User: The target is a DUF2249 domain-containing protein from Rhodanobacter: MSANQTFHDLRAVDAAWPEYDLRQLPCPEPMQRALAVAGALAAGQAVQVLTPQKPLPLLDVLQARGLQTCVSALPDGGVCVLIRCPDHDGPTGA

The starting binder is a nanobody: QVQLQESGGGLVQPGGSLRLSCAASGDLSWVYRMGWYRQAPGHQRELVAVKYRRAPDEYTESVKGRFTISRDNARKMVYLQMNSLKPEDTAVYYCNAEKVDRSSNTLNPNDYWGQGTQVTVSS

The predicted pose of the binder on its target:
């Protein structure tokens, strides 16, 4: 990907964000690992995690911790959860 | 790739206090928690306290109200303040950091450990 396309490539699905498939892990590992990776994100970083179903408890926790999320269905089952740390990585309640 | 160095252990009387320090170095990217574990002779290593980047501190039940974990991000230090010490707290205390392995397709956790520091509580 060239430097001239960084802004304009945001219109397409951003394949540069790493994707991790947690759908085959036993409960409760998908939630535990999603929380771990979310807790390690620096400002402006994002990951995609695939979960067996829409993880409402996970989404509630991530949003309470100031992370941005976007959920999309997968054709082969489960969902993709995009998890992004905002560009300003301040303390909780800052 | 993460190096951890404990200090501050020693001999203390029951009811006394001690402060453990853990200096972290190396590549701390993707570390999501740091904390303290302990191991007494004949026992499995057990969690004592954990500081998360984006979650409340966690303590094992037997130390709640007596131990406090804290972090100095600028100095890359994690501390364990241990008050009201009991003989049951005698153990080797280990600093731990848990890092998310981004090369893993399933985000496996990787643990890093210090060498341990002995805490002995006896009269």
């Amino acid at each position: 990907m060239s430097a001239n396309q960084t802004f304009h490539d945001l219109r397409a699905v951003d394949a540069a964000w790493p994707e991790y498939d947690l759908r085959q892990l036993p409960c409760p590992e998908p939630m535990q690992r999603a929380l771990a990776v979310a807790g390690a994100l620096a400002a402006g970083q994002a990951v995609q995690v695939l979960t067996p179903q829409k993880p409402l408890p996970l989404l509630d926790v991530l949003q309470a911790r100031g992370l941005q999320t976007c959920v999309s269905a997968l054709p082969d089952g489960g969902v993709c959860v995009l998890i992004r740390c905002p560009d300003h990585d301040g303390p909780t309640g800052a | 790739q993460v190096q951890l160095q404990e200090s501050g252990g020693g001999l203390v009387q029951p009811g006394g206090s001690l402060r453990l320090s853990c200096a972290a170095s190396g590549d701390l990217s993707w570390v999501y928690r740091m904390g303290w574990y302990r191991q007494a002779p004949g026992h499995q290593r057990e969690l004592v306290a954990v500081k998360y980047r984006r979650a409340p501190d966690e303590y094992t039940e037997s130390v709640k109200g007596r131990f406090t974990i804290s972090r100095d991000n600028a100095r890359k230090m994690v501390y364990l303040q241990m008050n009201s010490l009991k003989p049951e707290d005698t153990a080797v205390y280990y600093c731990n950091a848990e890092k998310v392995d981004r090369s893993s397709n399933t985000l496996n956790p990787n643990d890093y450990w210090g060498q341990g520091t002995q805490v002995t509580v006896s009269s």

Where do they meet?

Model: The site centres on a target helix bearing Arg33, Ala36, Val37 and Ala40, flanked by strand residues Tyr20 and Asp21 and by a patch around Arg65, Leu67 and Asp89. The nanobody's CDR1 lies against the helix, CDR2 reaches the Arg65 patch, and CDR3 spans helix and strand. Numbering runs sequentially along each chain, without an antibody scheme. All structures and outcomes here are computed, and none is measured.

Each candidate is compared with the parent sequence, meaning the best design so far.

User: What happens with Trp30Tyr/Thr106Gln, in CDR1 and CDR3?

Model: This candidate scores far below the starting design. In the parent, Trp30 covers target Val37, Ala40, Leu41, Gln45 and Val47, while Thr106 rests on target Leu25 and hydrogen-bonds to Arg33. With both replaced, no reliable binding arrangement emerges. The smaller ring or the longer polar side chain could be responsible.

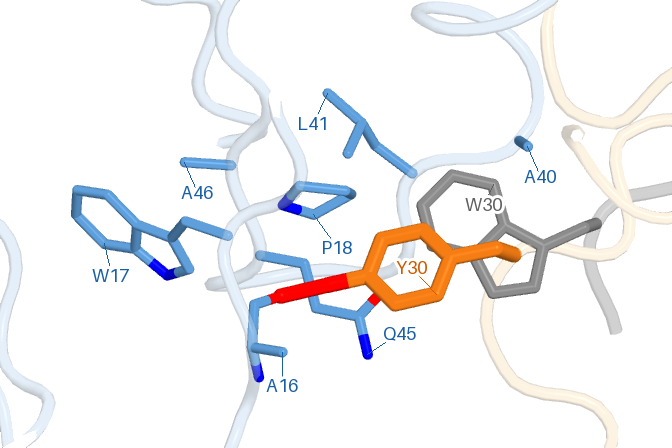
Trp30Tyr near target Ala40, Leu41 and Gln45, with the old side chain gray, the new one orange and target residues blue. Each close-up shows one of several predicted models, with close polar atoms joined by dashes; the text counts only contacts that most of the models share.

User: And Arg102Leu/Asn105Lys, both in CDR3?

Model: The pair scores far above the parent sequence and replaces it. Leu102 keeps the backbone hydrogen bond that arginine makes to target Tyr20 and adds packing against that residue. Lys105 only grazes target Tyr20 and Asp21, losing asparagine's backbone bond to Asp21. Leucine against an aromatic residue is a plausible source of the gain, but neither swap is tested alone.

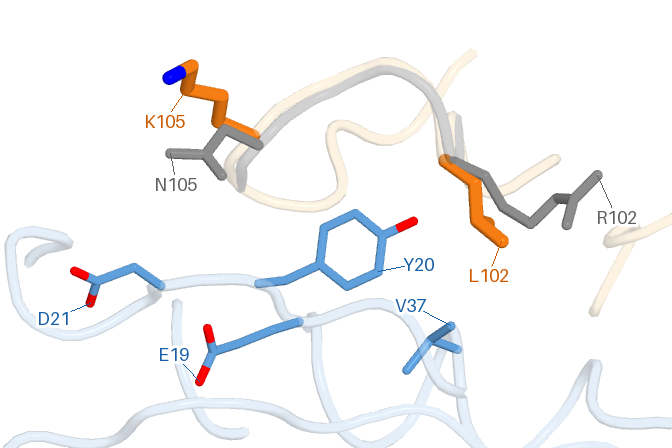
Arg102Leu/Asn105Lys beside target Tyr20, Asp21 and Val37.

User: How does Leu107Phe fare in the same loop?

Model: It falls far below the parent. Leu107 nestles against target Tyr20 and Val37, whereas the phenylalanine version has no dependable placement on the target. Both residues are hydrophobic, so the likely problem is a rigid ring too bulky for the space.

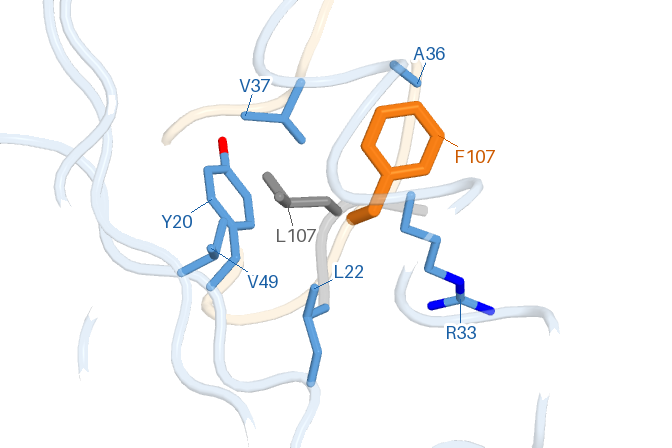
Leu107Phe among target Tyr20, Leu22, Arg33 and Val37.

User: What about Val100Thr, early in CDR3?

Model: The two score about level, so the parent stays. Valine packs against target Ala36 and Val37, and threonine keeps only Val37. Exchanging a methyl for a hydroxyl preserves the branched shape, and the Ala36 contact appears dispensable here.

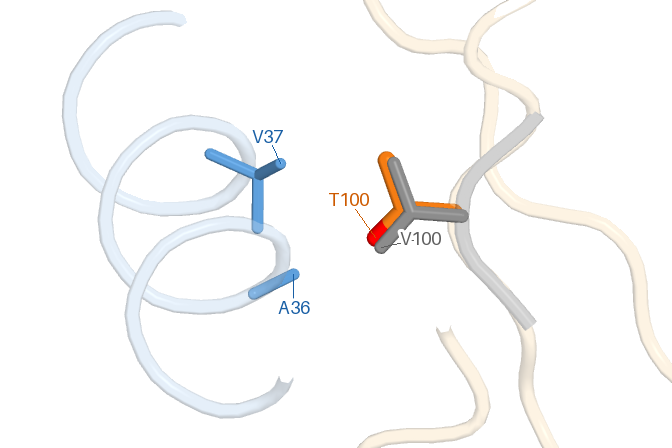
Val100Thr beside target Ala36 and Val37.

User: What does Arg54Ser/Ala55Thr do in CDR2?

Model: It scores far below the parent. Arg54 lies against target Gly39, Leu67 and Pro91, hydrogen-bonds to the Leu41 backbone, and uses its own backbone to bond with target Arg65. Serine merely brushes Gly39 and Arg65. Thr55 packs against Arg65, which alanine hardly reaches. Losing arginine's long reach probably outweighs that addition, though the swaps are not separated.

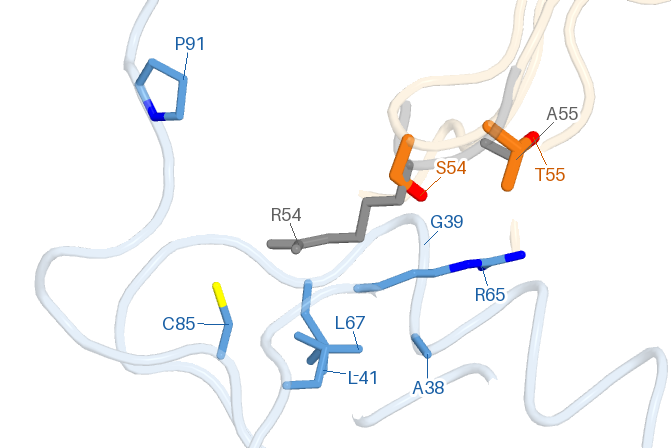
Arg54Ser/Ala55Thr near target Gly39, Leu41, Arg65 and Leu67.

User: And Tyr32Ala/Leu107Thr, in CDR1 and CDR3?

Model: This one lands far below the parent too. Tyr32 normally covers target Ala36 and Ala40, and Leu107 meets target Tyr20 and Val37. With both side chains shortened, the complex cannot be modelled with confidence. Either loss of nonpolar surface might explain it.

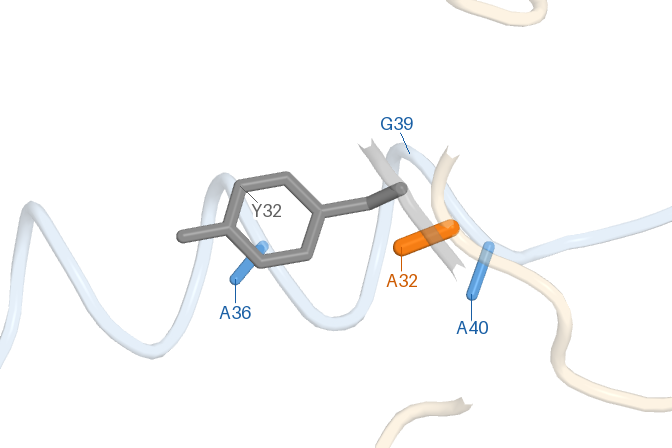
Tyr32Ala beside target Ala36, Gly39 and Ala40.

User: How about Ser104Arg in CDR3?

Model: The candidate scores far below the parent. Serine and arginine alike only skim target Tyr20, so local contacts do not explain the drop. Elsewhere, binder Lys105 gains a backbone bond to target Asp21, while Thr106 loses a hydrogen bond to target Arg33. The swap may act indirectly, through the loop's shape.

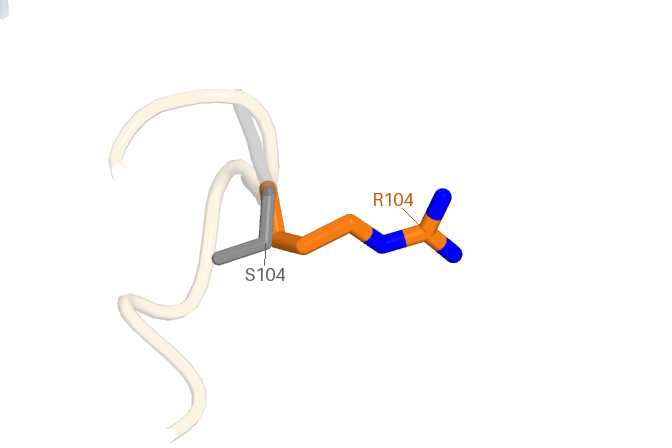
Ser104Arg, with no target residue close enough to be drawn.

User: What comes of Pro109Leu, further along CDR3?

Model: It scores above the parent and is carried forward. Proline has only a glancing contact with target Arg33, whereas leucine packs against both Arg33 and Ala36. Its longer nonpolar side chain seems to reach helix surface that the compact ring leaves uncovered.

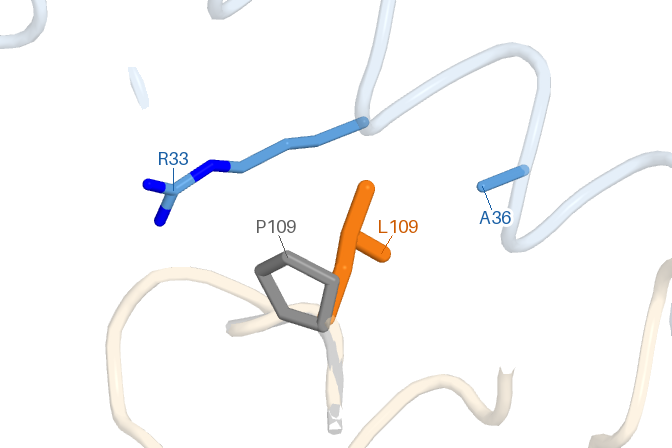
Pro109Leu beside target Arg33 and Ala36.

User: And Thr106Pro in that loop?

Model: That puts the candidate far below the parent. Proline still rests on target Leu25, but threonine's side-chain and backbone hydrogen bonds to target Arg33 both disappear. Binder Leu107 picks up a backbone bond to Arg33, while Leu109 stops packing against it. Proline has no hydroxyl and restricts the backbone, which probably spoils the way the loop holds this arginine.

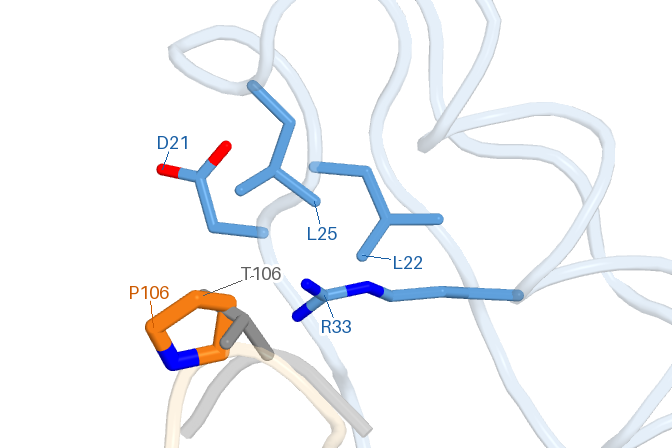
Thr106Pro near target Asp21, Leu22, Leu25 and Arg33.

User: Where does Leu107Ile come out?

Model: Below the parent. Isoleucine retains target Tyr20 and Val37 and adds packing and a backbone bond with Arg33. Binder Arg54 also gains target Cys85, and Lys105 bonds to the Asp21 backbone. However, Leu102 loses its backbone bond to target Tyr20, and Thr106 loses a bond to Arg33. Branching closer to the backbone may shift the loop, so added contacts need not mean a better fit.

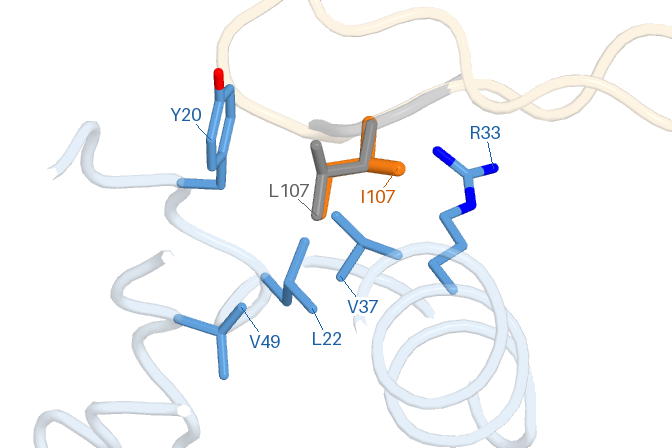
Leu107Ile among target Tyr20, Leu22, Arg33 and Val37.

User: What is the effect of Tyr32Thr in CDR1?

Model: It scores below the parent. Threonine keeps target Ala36 but no longer reaches Ala40. CDR2 changes too: Arg53 loses its packing and hydrogen bond with target Ala40, and Arg54 trades packing on target Gly39 for a bond to its backbone. The tyrosine ring may both cover the helix and support the neighbouring loop.

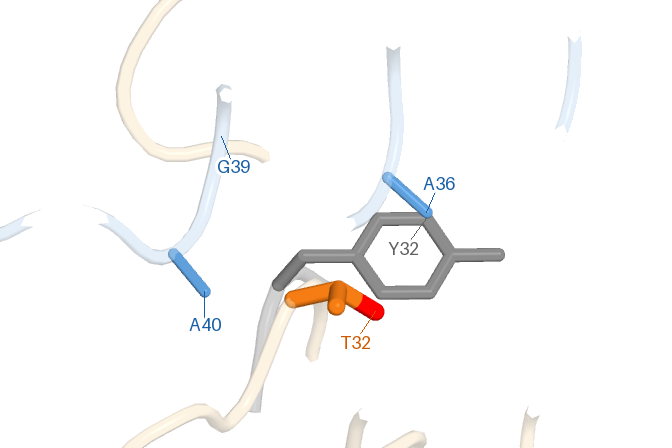
Tyr32Thr beside target Ala36, Gly39 and Ala40.

User: And Val100Pro in CDR3?

Model: It scores roughly even with the parent, which is retained. Like threonine, proline keeps target Val37 and gives up Ala36, while binder Lys105 gains a backbone bond to target Asp21. This position seems to accept various compact side chains.

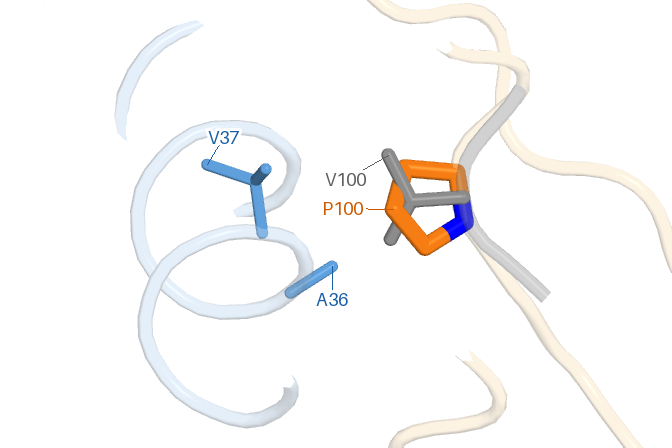
Val100Pro beside target Ala36 and Val37.

User: How does Val31Gln/Leu107Gln do, in CDR1 and CDR3?

Model: The pair scores far below the parent. Val31 has only slight contact with target Ala40, while Leu107 packs against target Tyr20 and Val37. With both glutamines, no convincing pose is found. A polar amide in leucine's hydrophobic spot is the likelier cause, although a contribution from position 31 cannot be excluded.

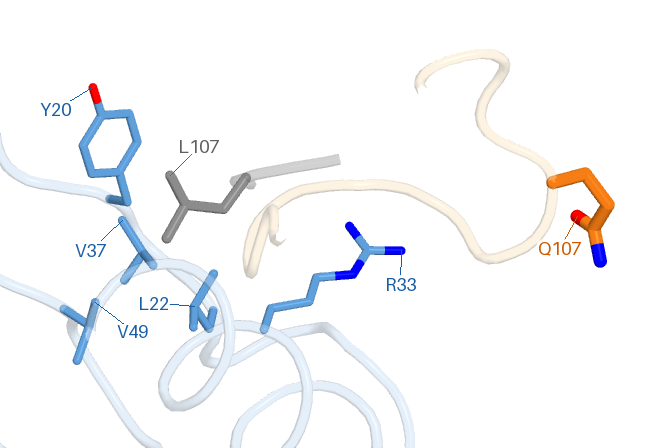
Leu107Gln laid onto the parent's pose, among target Tyr20, Leu22, Arg33 and Val37.

User: What about Asn108Pro in CDR3?

Model: This candidate scores above the parent and takes its place. Asparagine hydrogen-bonds to target Arg33, which proline scarcely touches, and binder Lys105 regains its backbone bond to target Asp21. That bond also appears in candidates that do not improve, so it is an incomplete explanation. Proline may stiffen the loop in a useful shape.

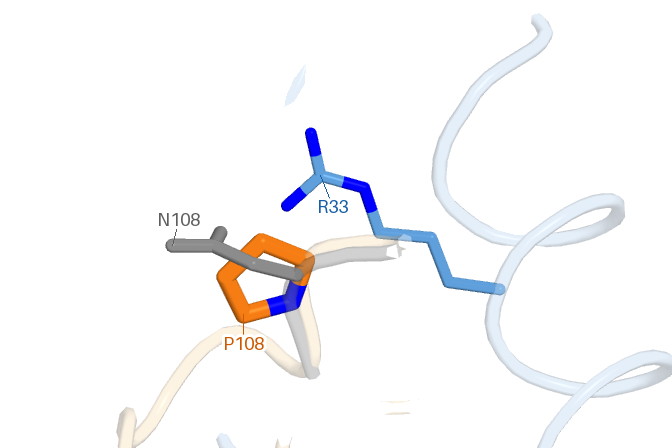
Asn108Pro beside target Arg33.

User: Back in CDR1, how does Tyr32Ile compare?

Model: It comes in far below the parent. Isoleucine holds target Ala36 and loses Ala40, even as binder Arg54 gains a bond to the target's Leu41 backbone and Leu102 adds packing against Val37. Hydrophobicity alone seems unable to replace a broad ring. The contacts do not explain why the drop is steeper than with threonine.

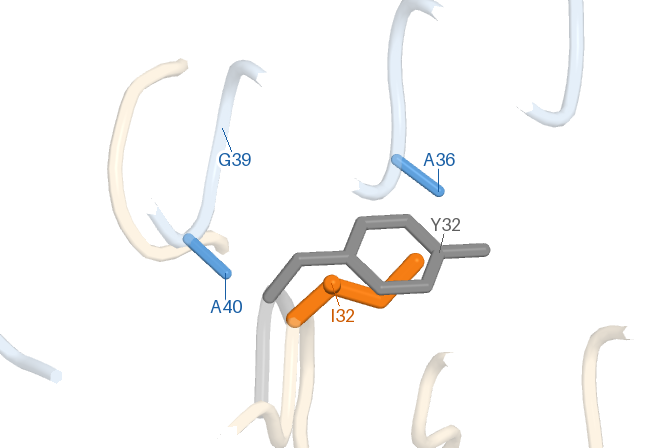
Tyr32Ile beside target Ala36, Gly39 and Ala40.

User: And Tyr32Glu?

Model: Glutamate scores below the parent. It packs against target Ala36 and Gly39 but misses Ala40, while binder Arg54 gains hydrogen bonds to the target backbone at Gly39 and Leu41. These small nonpolar residues offer a carboxylate no charged partner, and Ala40 again loses its contact with this position.

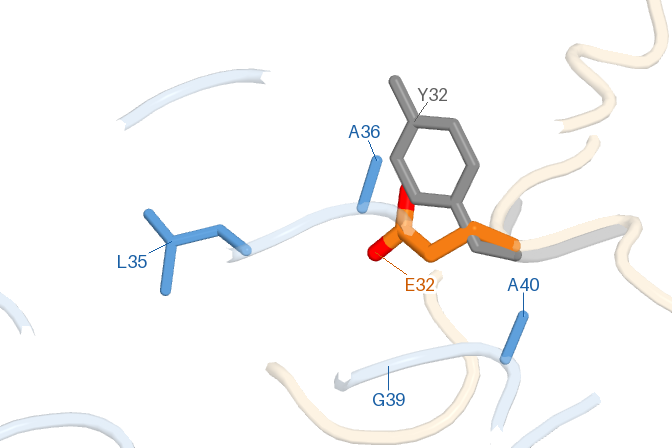
Tyr32Glu near target Leu35, Ala36, Gly39 and Ala40.

User: What about Tyr32Trp?

Model: It scores on a par with the parent, so tyrosine stays. Tryptophan keeps target Ala36 and Ala40 and extends to Leu35, with no evident benefit from that reach. Among the single swaps here, only this one preserves both alanine contacts and holds level, suggesting that a flat aromatic face suits this stretch of helix.

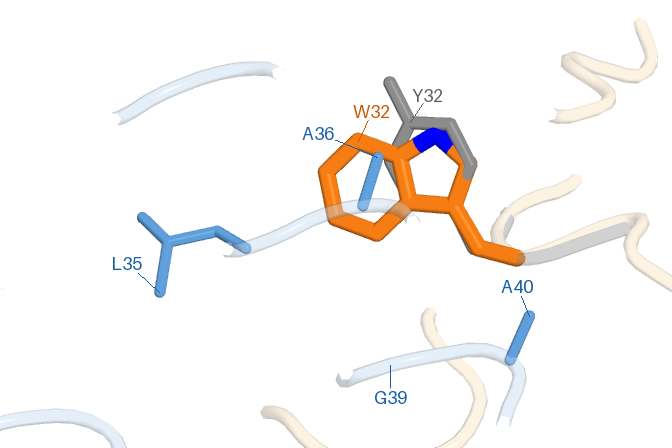
Tyr32Trp near target Leu35, Ala36, Gly39 and Ala40.

User: How does Trp30Leu/Ser103Arg fare, in CDR1 and CDR3?

Model: It scores far below the parent. Trp30 spreads across target Val37, Ala40, Leu41 and Gln45, whereas leucine just brushes Ala40. Position 103 makes no lasting contact as either residue. Binder Arg54 trades its backbone bond with target Arg65 for a bond to the Leu41 backbone, Ala55 settles against Arg65, and Thr106 leaves target Leu25. Losing the large ring is the probable cause, but Arg103 could also disturb CDR3.

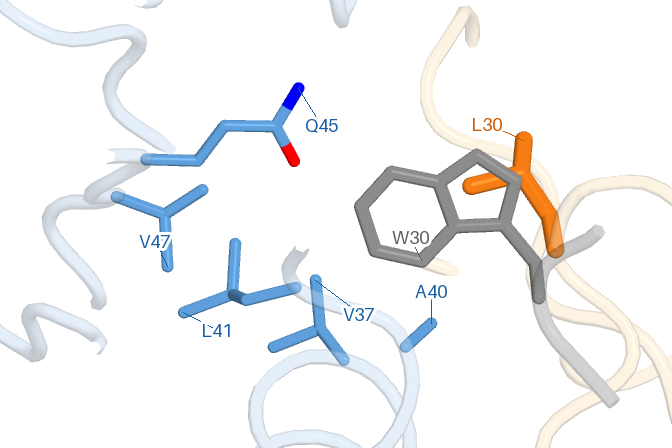
Trp30Leu near target Val37, Ala40, Leu41, Gln45 and Val47.

User: And Arg53Trp in CDR2?

Model: It scores above the parent and becomes the new parent sequence. Arginine packs against target Ala40 and hydrogen-bonds to its backbone, while tryptophan only lightly touches target Gly39 and Pro91. Direct contact decreases, so the contacts do not account for the improvement.

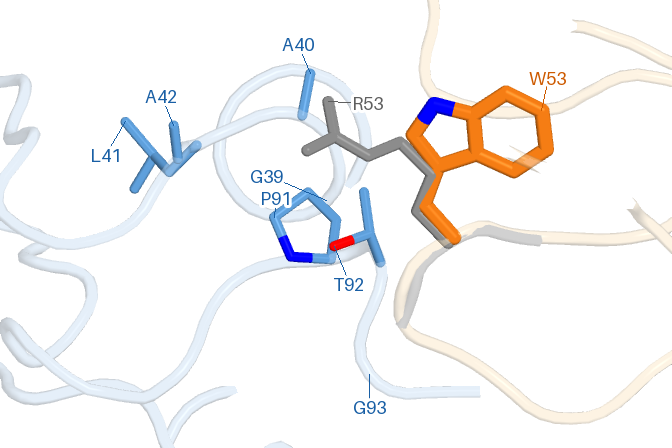
Arg53Trp near target Gly39, Ala40 and Pro91.

User: Which design is best overall?

Model: The one carrying Arg53Trp/Arg102Leu/Asn105Lys/Asn108Pro/Pro109Leu. It scores far above the start and has a confidently predicted interface, though whether it really binds is unknown.

Its sequence is: QVQLQESGGGLVQPGGSLRLSCAASGDLSWVYRMGWYRQAPGHQRELVAVKYWRAPDEYTESVKGRFTISRDNARKMVYLQMNSLKPEDTAVYYCNAEKVDLSSKTLPLNDYWGQGTQVTVSS

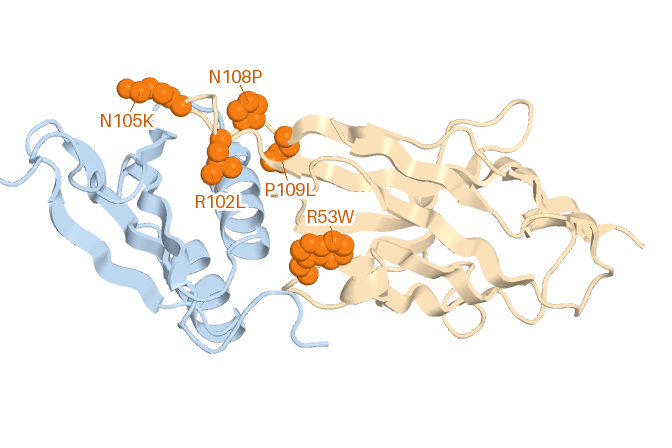
The whole final complex, with the target pale blue, the binder pale orange and side chains that differ from the start as orange spheres.

User: What does this target want from a binder?

Model: The predictions favor broad nonpolar cover over its helix. In CDR1, that means Trp30 against target Val37, Ala40, Leu41 and Gln45, and tyrosine or tryptophan at 32 over target Ala36 and Ala40. In CDR3, they favor Leu107 against target Tyr20 and Val37, Leu109 on target Ala36, and a compact residue at 100. Leu102 also packs against Tyr20 and Val37, though its benefit is seen only together with Lys105.

The modelled polar anchors are Thr106, bonding to target Arg33, and the backbones of Leu102 and Lys105, bonding to target Tyr20 and Asp21. Binder Arg54 reaches the target's Arg65 backbone and forms a salt bridge with Asp89. Pro108 and Trp53 are favored despite little direct contact.

The predictions argue against nonaromatic residues at binder position 32, phenylalanine or isoleucine at 107, proline at 106 and arginine at 104. On the less certain evidence of paired swaps, they also disfavor shrinking Trp30 or Arg54 and placing a polar side chain at 107.